The target is an IS110 family transposase from Deinococcus, possibly a single domain of it.

Target sequence: MLTLGIDIGKRELYVCLQESLEGNRRIVAQRGPISNNAAGLRKLTDWVGKFTGHQPVQVVMEATNVYWENAAWHFHQLNWSVSVVNPAQVKYFARSVLRRGKTDAMDAEIIASFGSVMALRGCLKRLG

Starting nanobody, numbered sequentially along the chain: QVQLVESGGGSVQPGGSLRLSCVVSGYTSNIAGIGWFRQVPGKGLEWVSGIRISTGDTYYADSVKGRFTISQDNAKNTVYLQMNSLKPEDTAMYYCAAITIEKETGSILFYWGKGTQVTVSS

Computed backbone of the complex, before any changes:
């Protein structure tokens, strides 16, 4: 299973693509910044296509302000599974126990990892 | 990879106590932190407590400070959550979680247990 975690900013996106196979998990690729607009979302879609082949991709993003709505609609119209989450609690945990400073790339990793696990437990709000 | 198994949940009256256990197995050398989360069905996930493995430093959400204590027993690969002065609003499925950092890539991965139910009611 492939999961695309998206850290949503007002103007920019950071993303992390993770794979889970038979309980083994890894980061496939990361990218950012990407413009949070139609052109950027098309670039992101094309970029994801380079890694996915014919495998399904689950999209997970945070519901901060209203800046997530265009991205969520974009992937929903492509018939990709889209889940919108509040990752603040997981981010608090990560920042408390990690020695690394905050980065948008780190937040995208956390969102992807959180989403891939929480989808298995039915804890994500799915669009559609 | 990492596996987490929670135990110690159950039913208790308000004001009571429970001790949750999280047994950690698999490839544990990359674990940076272990913590507890809780969730009421249909509600969002709430972080409860965490421990940084390298230092033993502990962290708590405001809602549980003074009532809950996280600790670890490295010899048993087990993390505990002692829950005192329990309230009805503490009723939830409690999950143990781990964050790993892969040495070669710095990749961050989140692992999650199956959960153990805690019910606080008269």

Every structure and every effect on binding described here is a computed prediction, with no measurement behind it.

The first round makes Ser107Asn/Phe110Leu in the binder's CDR3, and predicted affinity falls sharply. In the starting design, Ser107 rests against target Ile27. Phe110 packs against target Val90, Phe93 and Ser113, while its backbone hydrogen-bonds to target Arg25 and Ser113. The variant has no reliable modelled pose, so we cannot say which contacts suffer or which mutation is responsible.

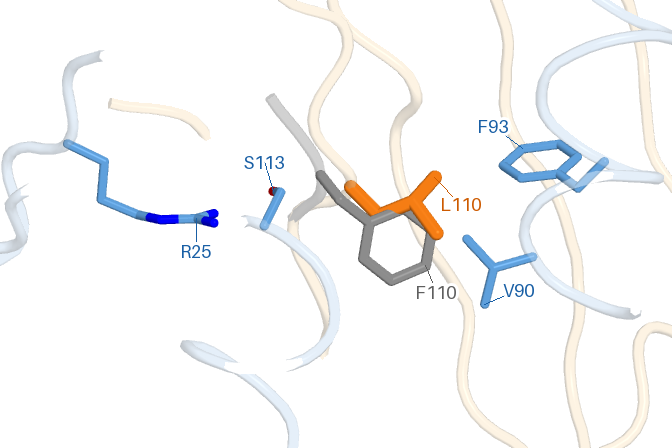
Phe110Leu overlaid on the earlier design's pose, with the old side chain in gray, the new one in orange, and target Arg25, Val90, Phe93 and Ser113 in blue. Here and below, any dashes link polar atoms that lie close in one sampled model; a bond that most other predictions lack is treated as absent in the text.

Thr28Ile in CDR1 and Ile53Leu in CDR2 come next, and together they are predicted to be harmless. Neither position keeps steady contact with the target before or after, which probably explains the tolerance. Elsewhere, binder Gln39 loses its packing on target Cys123, at no evident cost. The starting design remains the best design so far.

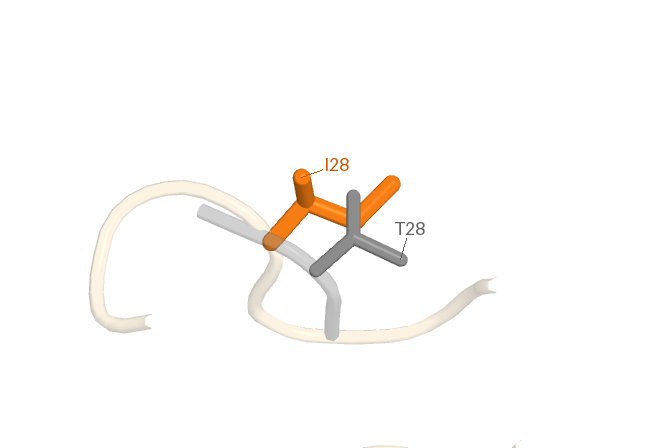
Thr28Ile, with no target residue near enough to be drawn.

Round three, Tyr59Phe/Ile99Leu, brings a predicted gain. In CDR2, Phe59 lies against target Ser96 as the tyrosine did, so that contact does not need the hydroxyl. In CDR3, Leu99 takes over isoleucine's hydrophobic patch on a target helix: Phe93, Ala94, Val97 and Leu98. Binder Ile108 loses its contact with that Leu98. These contacts do not explain the gain, and neither mutation can be credited alone. Both are carried forward.

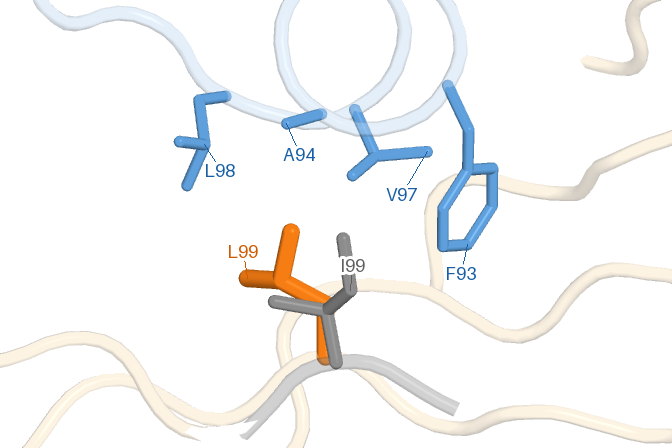
Ile99Leu beside target Phe93, Ala94, Val97 and Leu98.

With Gly106Gln/Phe110Leu, both in CDR3, predicted affinity rises over the best design so far. Gly106 had a backbone hydrogen bond to target Arg100, whereas Gln106 only grazes target Arg100 and Glu109. Leu110 keeps the backbone bonds to target Arg25 and Ser113 and the packing on Val90, but trades packing on target Phe93, Ile110 and Ser113 for Phe114. Binder Arg52 also gains packing on target Arg99, and binder Ile108 on target Glu109.

A branched side chain may fit between these helices better than a flat ring. Since Phe110Leu also appeared in round one, Ser107Asn becomes the likelier culprit there, although the backgrounds differ. Gln106 and Leu110 are both kept.

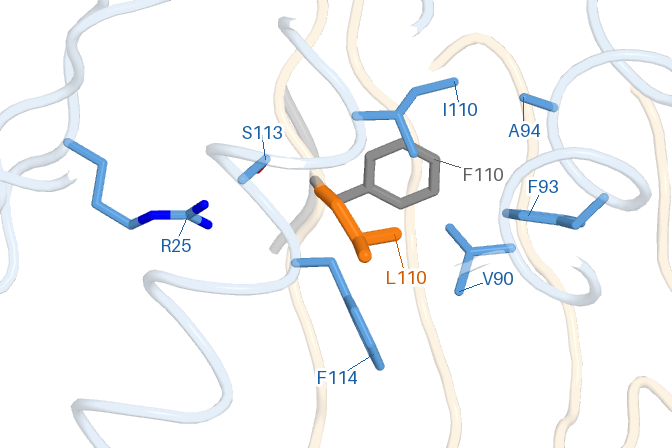
Phe110Leu among target Arg25, Val90, Phe93, Ile110, Ser113 and Phe114.

Round five combines Gly33Asn/Ile51Thr/Phe59Tyr/Leu109Arg, for a large predicted loss. No dependable pose emerges, so we have only the old contacts. Binder Gly33 (CDR1) and Ile51 (CDR2) lie at the edge of target Val97, Phe59 packs on target Ser96, and Leu109 (CDR3) brushes target Gln18, Arg25, Ile27 and Ser113. Asparagine may crowd the helix, or the new arginine may repel target Arg25, but these causes cannot be separated.

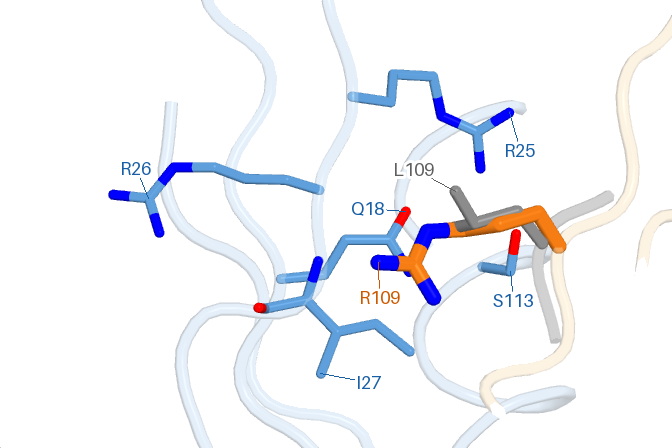
Leu109Arg placed on the earlier design's pose, near target Gln18, Arg25, Arg26, Ile27 and Ser113.

Gly33Ala/Leu110Phe is expected to reduce affinity. Binder Ala33 packs on target Phe93 and Val97, which glycine hardly reached, and Phe110 regains target Phe93 and Ser113 while giving up Phe114. Elsewhere, binder Phe59 and Tyr111 pick up contacts, but binder Phe37 loses target Gln89 and binder Ile108 loses target Glu109. Notice that new contacts need not mean a better fit: added bulk near target Phe93 may displace packing elsewhere. Neither mutation is kept.

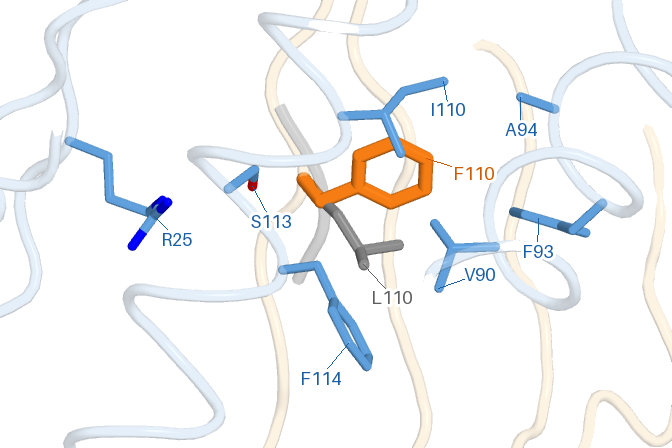
Leu110Phe with target Val90, Phe93, Ser113, Phe114 and their neighbours.

In round seven, Arg52Asn/Phe59Tyr/Ile108Met/Leu110Phe lowers predicted affinity. Binder Arg52, in CDR2, hydrogen-bonds to the backbone of target Ser96 and Val97 and packs on target Val97 and Arg99, despite the like charge. The shorter asparagine retains only the bond to Val97. Binder Tyr59 adds hydrogen bonds to target Ser96 and Arg99, and Met108 adds packing on target Ile110, while Phe110 again lacks the contact with target Phe114. The additions apparently do not make up for what is lost, and the design from round four stands.

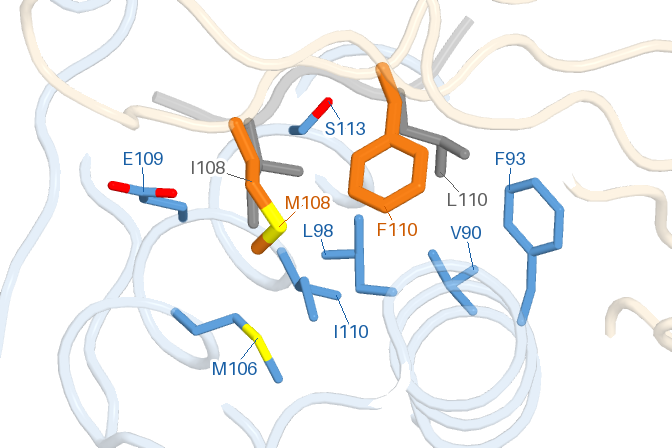
Leu110Phe and Ile108Met near target Val90, Phe93, Leu98, Met106, Glu109, Ile110 and Ser113.

The next round tries Ile34Glu/Arg52Glu, which is predicted to be very harmful. The model cannot place this variant with confidence. Glutamate at binder position 52 might seem a natural partner for target Arg99, but it cannot donate the hydrogen bonds that arginine offers to backbone carbonyls. Binder Ile34, in CDR1, has little contact with target Phe93. That position usually points into a nanobody's core, so a charge there could also destabilize the fold.

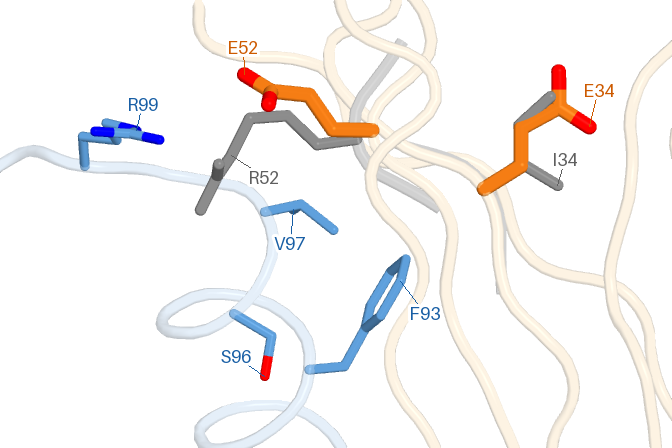
Arg52Glu and Ile34Glu overlaid on the earlier design's pose, with target Phe93, Ser96, Val97 and Arg99.

A large predicted loss follows from Gly33Leu/Gly35His/Ile101Gln/Tyr111Gly, and no trustworthy pose is found. In the best design so far, both CDR1 glycines just reach target Phe93. In CDR3, Ile101 packs on target Leu98 and Tyr111 skims target Arg25. Large side chains in place of the glycines may leave no room for the target helix, and glutamine is a poorer partner for leucine than isoleucine is.

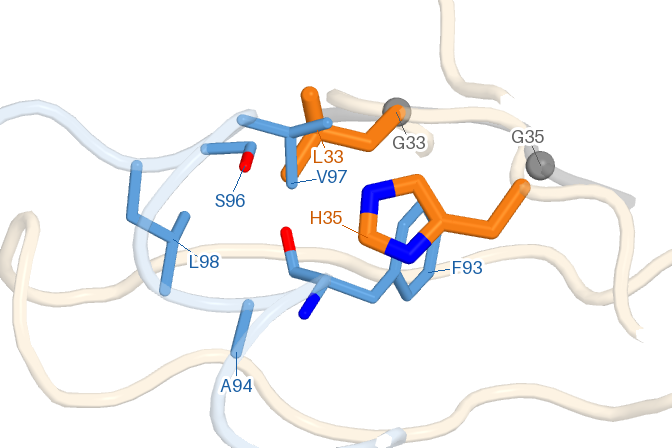
Gly35His and Gly33Leu on the earlier design's pose, facing target Phe93, Ala94, Ser96, Val97 and Leu98.

Round ten makes Gly35Arg/Tyr111Val, and predicted affinity drops steeply. Again the pose is uncertain. Binder Gly35 lies beside target Phe93, where a long, charged side chain would plausibly be hard to accommodate. However, both variants that replace Gly35 also replace binder Tyr111, so the tyrosine may matter more than its light contact with target Arg25 suggests.

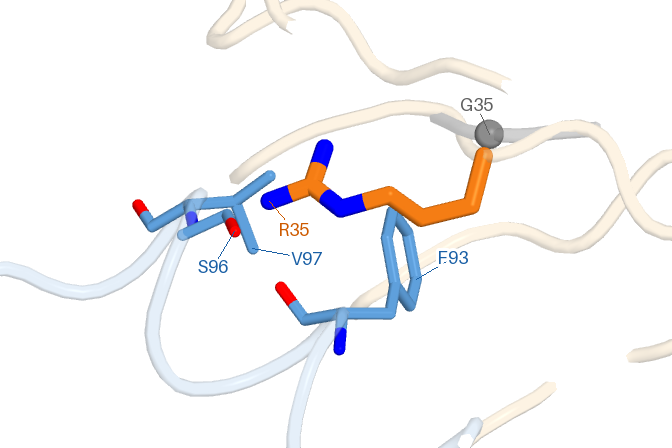
Gly35Arg laid onto the earlier design's pose, near target Phe93, Ser96 and Val97.

Ile31Val/Ile34Val/Asp57Thr/Leu99Ile is expected to enhance affinity. In CDR1, position 31 has no steady target contact with either residue, and Val34 grazes target Phe93 as isoleucine did. In CDR2, Thr57 gives up the aspartate's salt bridge to target Arg99, so that bridge appears dispensable. Binder Ile99 packs on target Phe93, Ala94, Val97 and Leu98, recovering the Val97 contact that leucine lacked in the round-four design. Fuller coverage of this patch may contribute, though no mutation is isolated. This becomes the best design so far, with all four mutations kept.

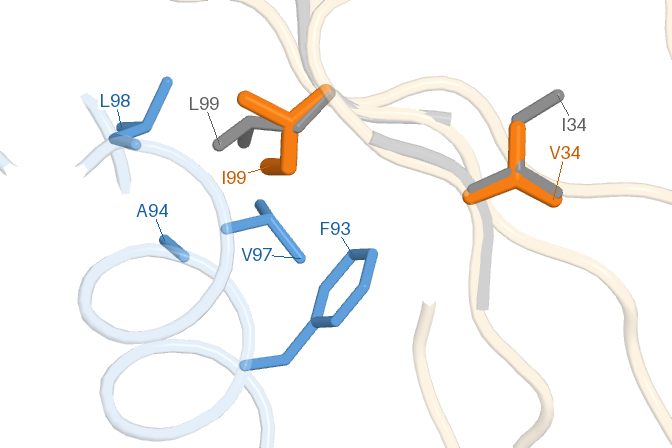
Leu99Ile and Ile34Val beside target Phe93, Ala94, Val97 and Leu98.

For Gly33Ala/Ile99Leu, the predicted loss against this new design is large. Binder Ala33 presses on target Val97, while Leu99 loses that residue. Binder Arg52 also loses its packing on Val97 and its hydrogen bond to the backbone of target Ser96. Farther away, binder Leu109 replaces Ser107 against target Ile27, and binder Trp112 gains target Phe114. One reading is that even a methyl group at position 33 shifts the helix away from its other partners.

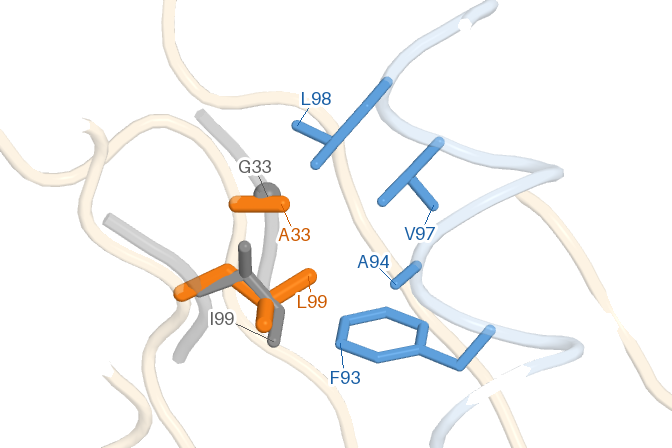
Ile99Leu and Gly33Ala against target Phe93, Ala94, Val97 and Leu98.

Round thirteen, Val34Ile/Ile99Leu, is predicted to be harmful. Both binder positions keep their target partners, so local contacts do not explain the result. At a distance, binder Leu110 loses target Phe114, and framework Trp112 loses target Met118 and Arg121. This round undoes half of round eleven, which suggests that Val34, Ile99 or the pair helps seat the binder. Leucine at 99 was part of a predicted gain in round three, so any preference may depend on context.

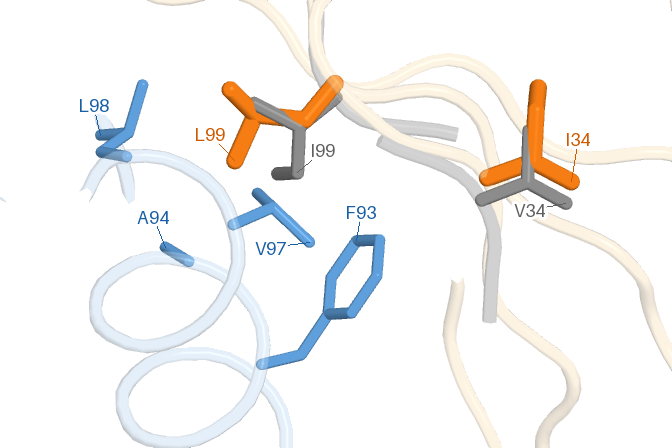
Ile99Leu and Val34Ile with target Phe93, Ala94, Val97 and Leu98.

When Gly33Ala/Val34Ile is made, predicted affinity falls a long way. Both CDR1 positions had only marginal contact with target Phe93, and the variant has no credible pose. Compare the last three rounds: the two with Ala33 give large predicted losses, and the one without it gives a smaller loss. This points to a need for space at binder position 33, although alanine is never tested alone.

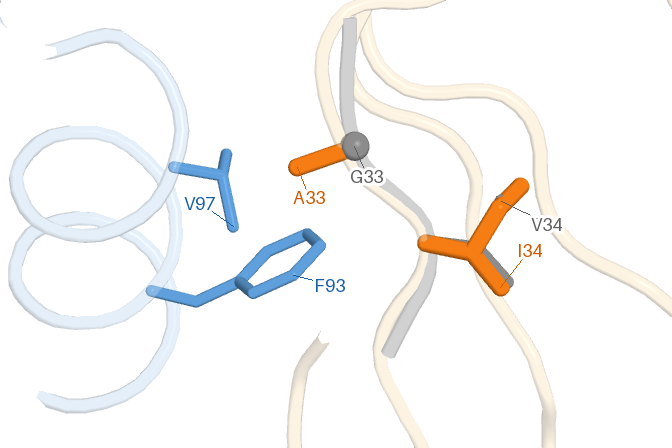
Gly33Ala and Val34Ile overlaid on the earlier design's pose, near target Phe93 and Val97.

Round fifteen introduces Val34Ser/Ile99Val/Gln106Lys/Leu109Gly and is expected to reduce affinity greatly. Binder Ser34 has only faint target contacts, Val99 keeps the hydrophobic patch, and Lys106 keeps the backbone bond to target Arg100 that Gln106 now makes. Gly109 loses leucine's light contacts with target Gln18, Ile27 and Ser113. Binder Ala97 and Leu110 gain some packing, but Ser107 loses target Ile27, and Trp112 loses target Met118 and Arg121. Smaller side chains may support the binder's core and CDR3 less well.

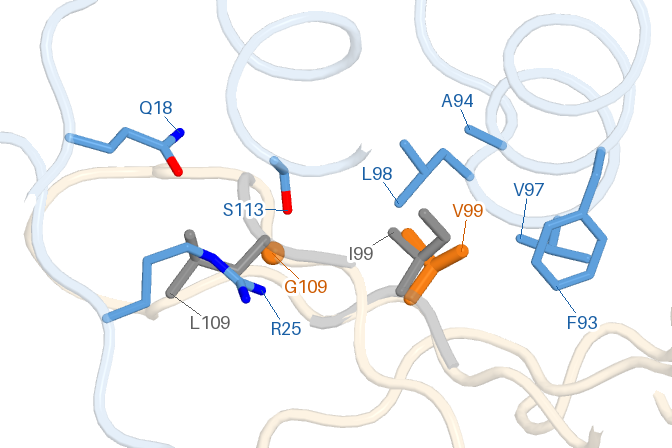
Ile99Val and Leu109Gly with target Gln18, Arg25, Ser113 and the patch from Phe93 to Leu98.

Val34Tyr/Ile99Leu/Ile101Leu/Leu110Glu gives a heavy predicted loss. Binder positions 34, 99 and 101 keep their target partners. Glu110 preserves the backbone hydrogen bonds but exchanges target Phe114 for Ser113, and binder Trp112 again loses target Met118 and Arg121. A carboxylate against target Val90 is probably costly to strip of water, and tyrosine may overfill position 34.

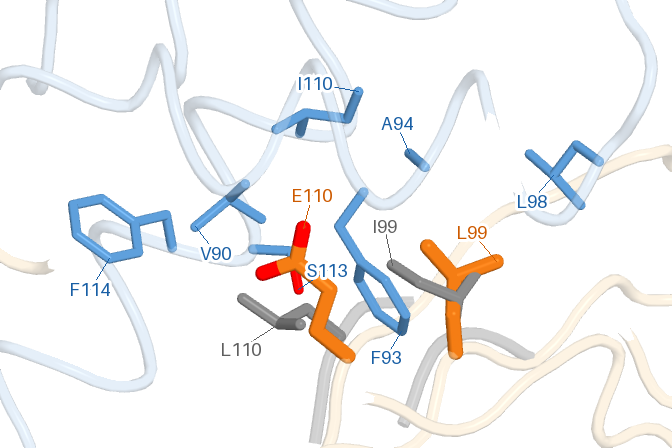
Leu110Glu and Ile99Leu among target Val90, Phe93, Ala94, Leu98, Ile110, Ser113 and Phe114.

In round seventeen, Arg52Asn/Ile99Leu/Ser107Arg/Leu110Phe is predicted to be strongly harmful. Binder Asn52 again holds only the backbone of target Val97, Leu99 loses its packing on Val97, and Phe110 swaps target Phe114 for Phe93 and Ser113. Binder Arg107 stays on target Ile27 and adds a hydrogen bond to target Gln30. Binder Leu109 and Tyr111 gain packing nearby, while Trp112 loses target Arg121. Gains along the target's strands apparently cannot offset the weaker hold on its helices.

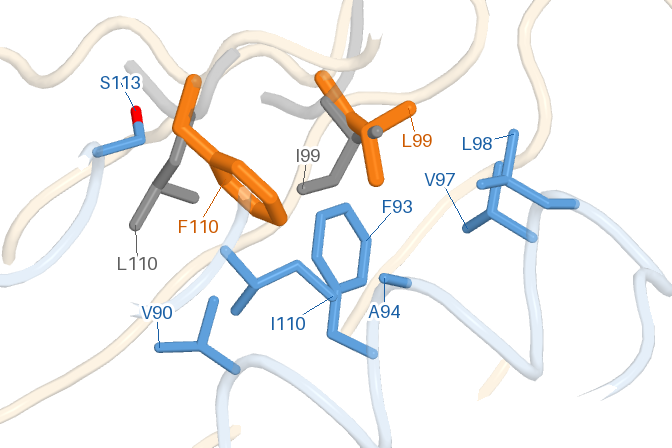
Leu110Phe and Ile99Leu beside target Val90, Phe93, Ala94, Val97, Leu98, Ile110 and Ser113.

The best design overall comes from round eleven. It carries Ile31Val/Ile34Val/Asp57Thr/Tyr59Phe/Gly106Gln/Phe110Leu, with position 99 back at isoleucine. Its interface is modelled with confidence, and its predicted affinity is far above that of the start.

Final sequence: QVQLVESGGGSVQPGGSLRLSCVVSGYTSNVAGVGWFRQVPGKGLEWVSGIRISTGTTFYADSVKGRFTISQDNAKNTVYLQMNSLKPEDTAMYYCAAITIEKETQSILLYWGKGTQVTVSS

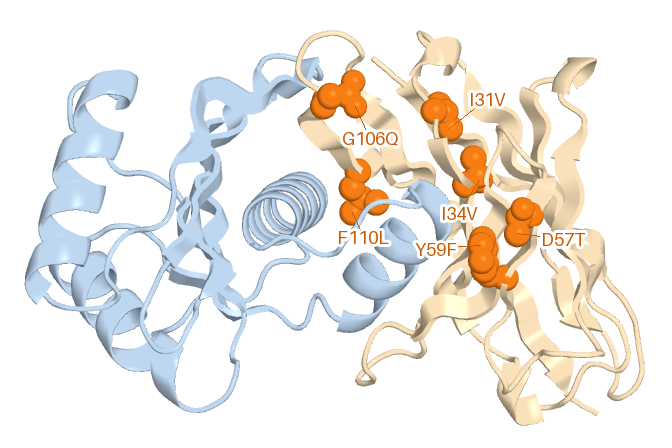
The final complex, with the target in pale blue, the binder in pale orange and the side chains that differ from the start as orange spheres.

The predictions favor a binder that covers the target's hydrophobic helical surface with well-fitted nonpolar side chains. Binder Ile99 and Ile101 meet the patch from target Phe93 to Leu98, and Ile108 covers target Leu98 and Met106. At binder position 110, leucine reaching target Val90 and Phe114 is favored over phenylalanine or glutamate. The framework contributes too: Phe37 and Trp47 lie on target Gln89 and Phe93, Leu45 on target Phe114, and Trp112 on target Val117, Met118 and Arg121.

Around this surface, the favored design has arginine at binder position 52 bonding to the backbone of target Ser96 and Val97, phenylalanine at 59 on target Ser96, and a small serine at 107 on target Ile27. The binder's CDR3 backbone hydrogen-bonds to target Arg25, Arg100 and Ser113, while glycines at 33 and 35 and valine at 34 appear to leave room for the helix.

Although these lessons all come from combined mutations, the predictions argue against adding bulk at binder positions 33 and 35, putting charge at 34 or 110, and giving up Arg52 or the packing of Trp112 for extra contacts at the rim.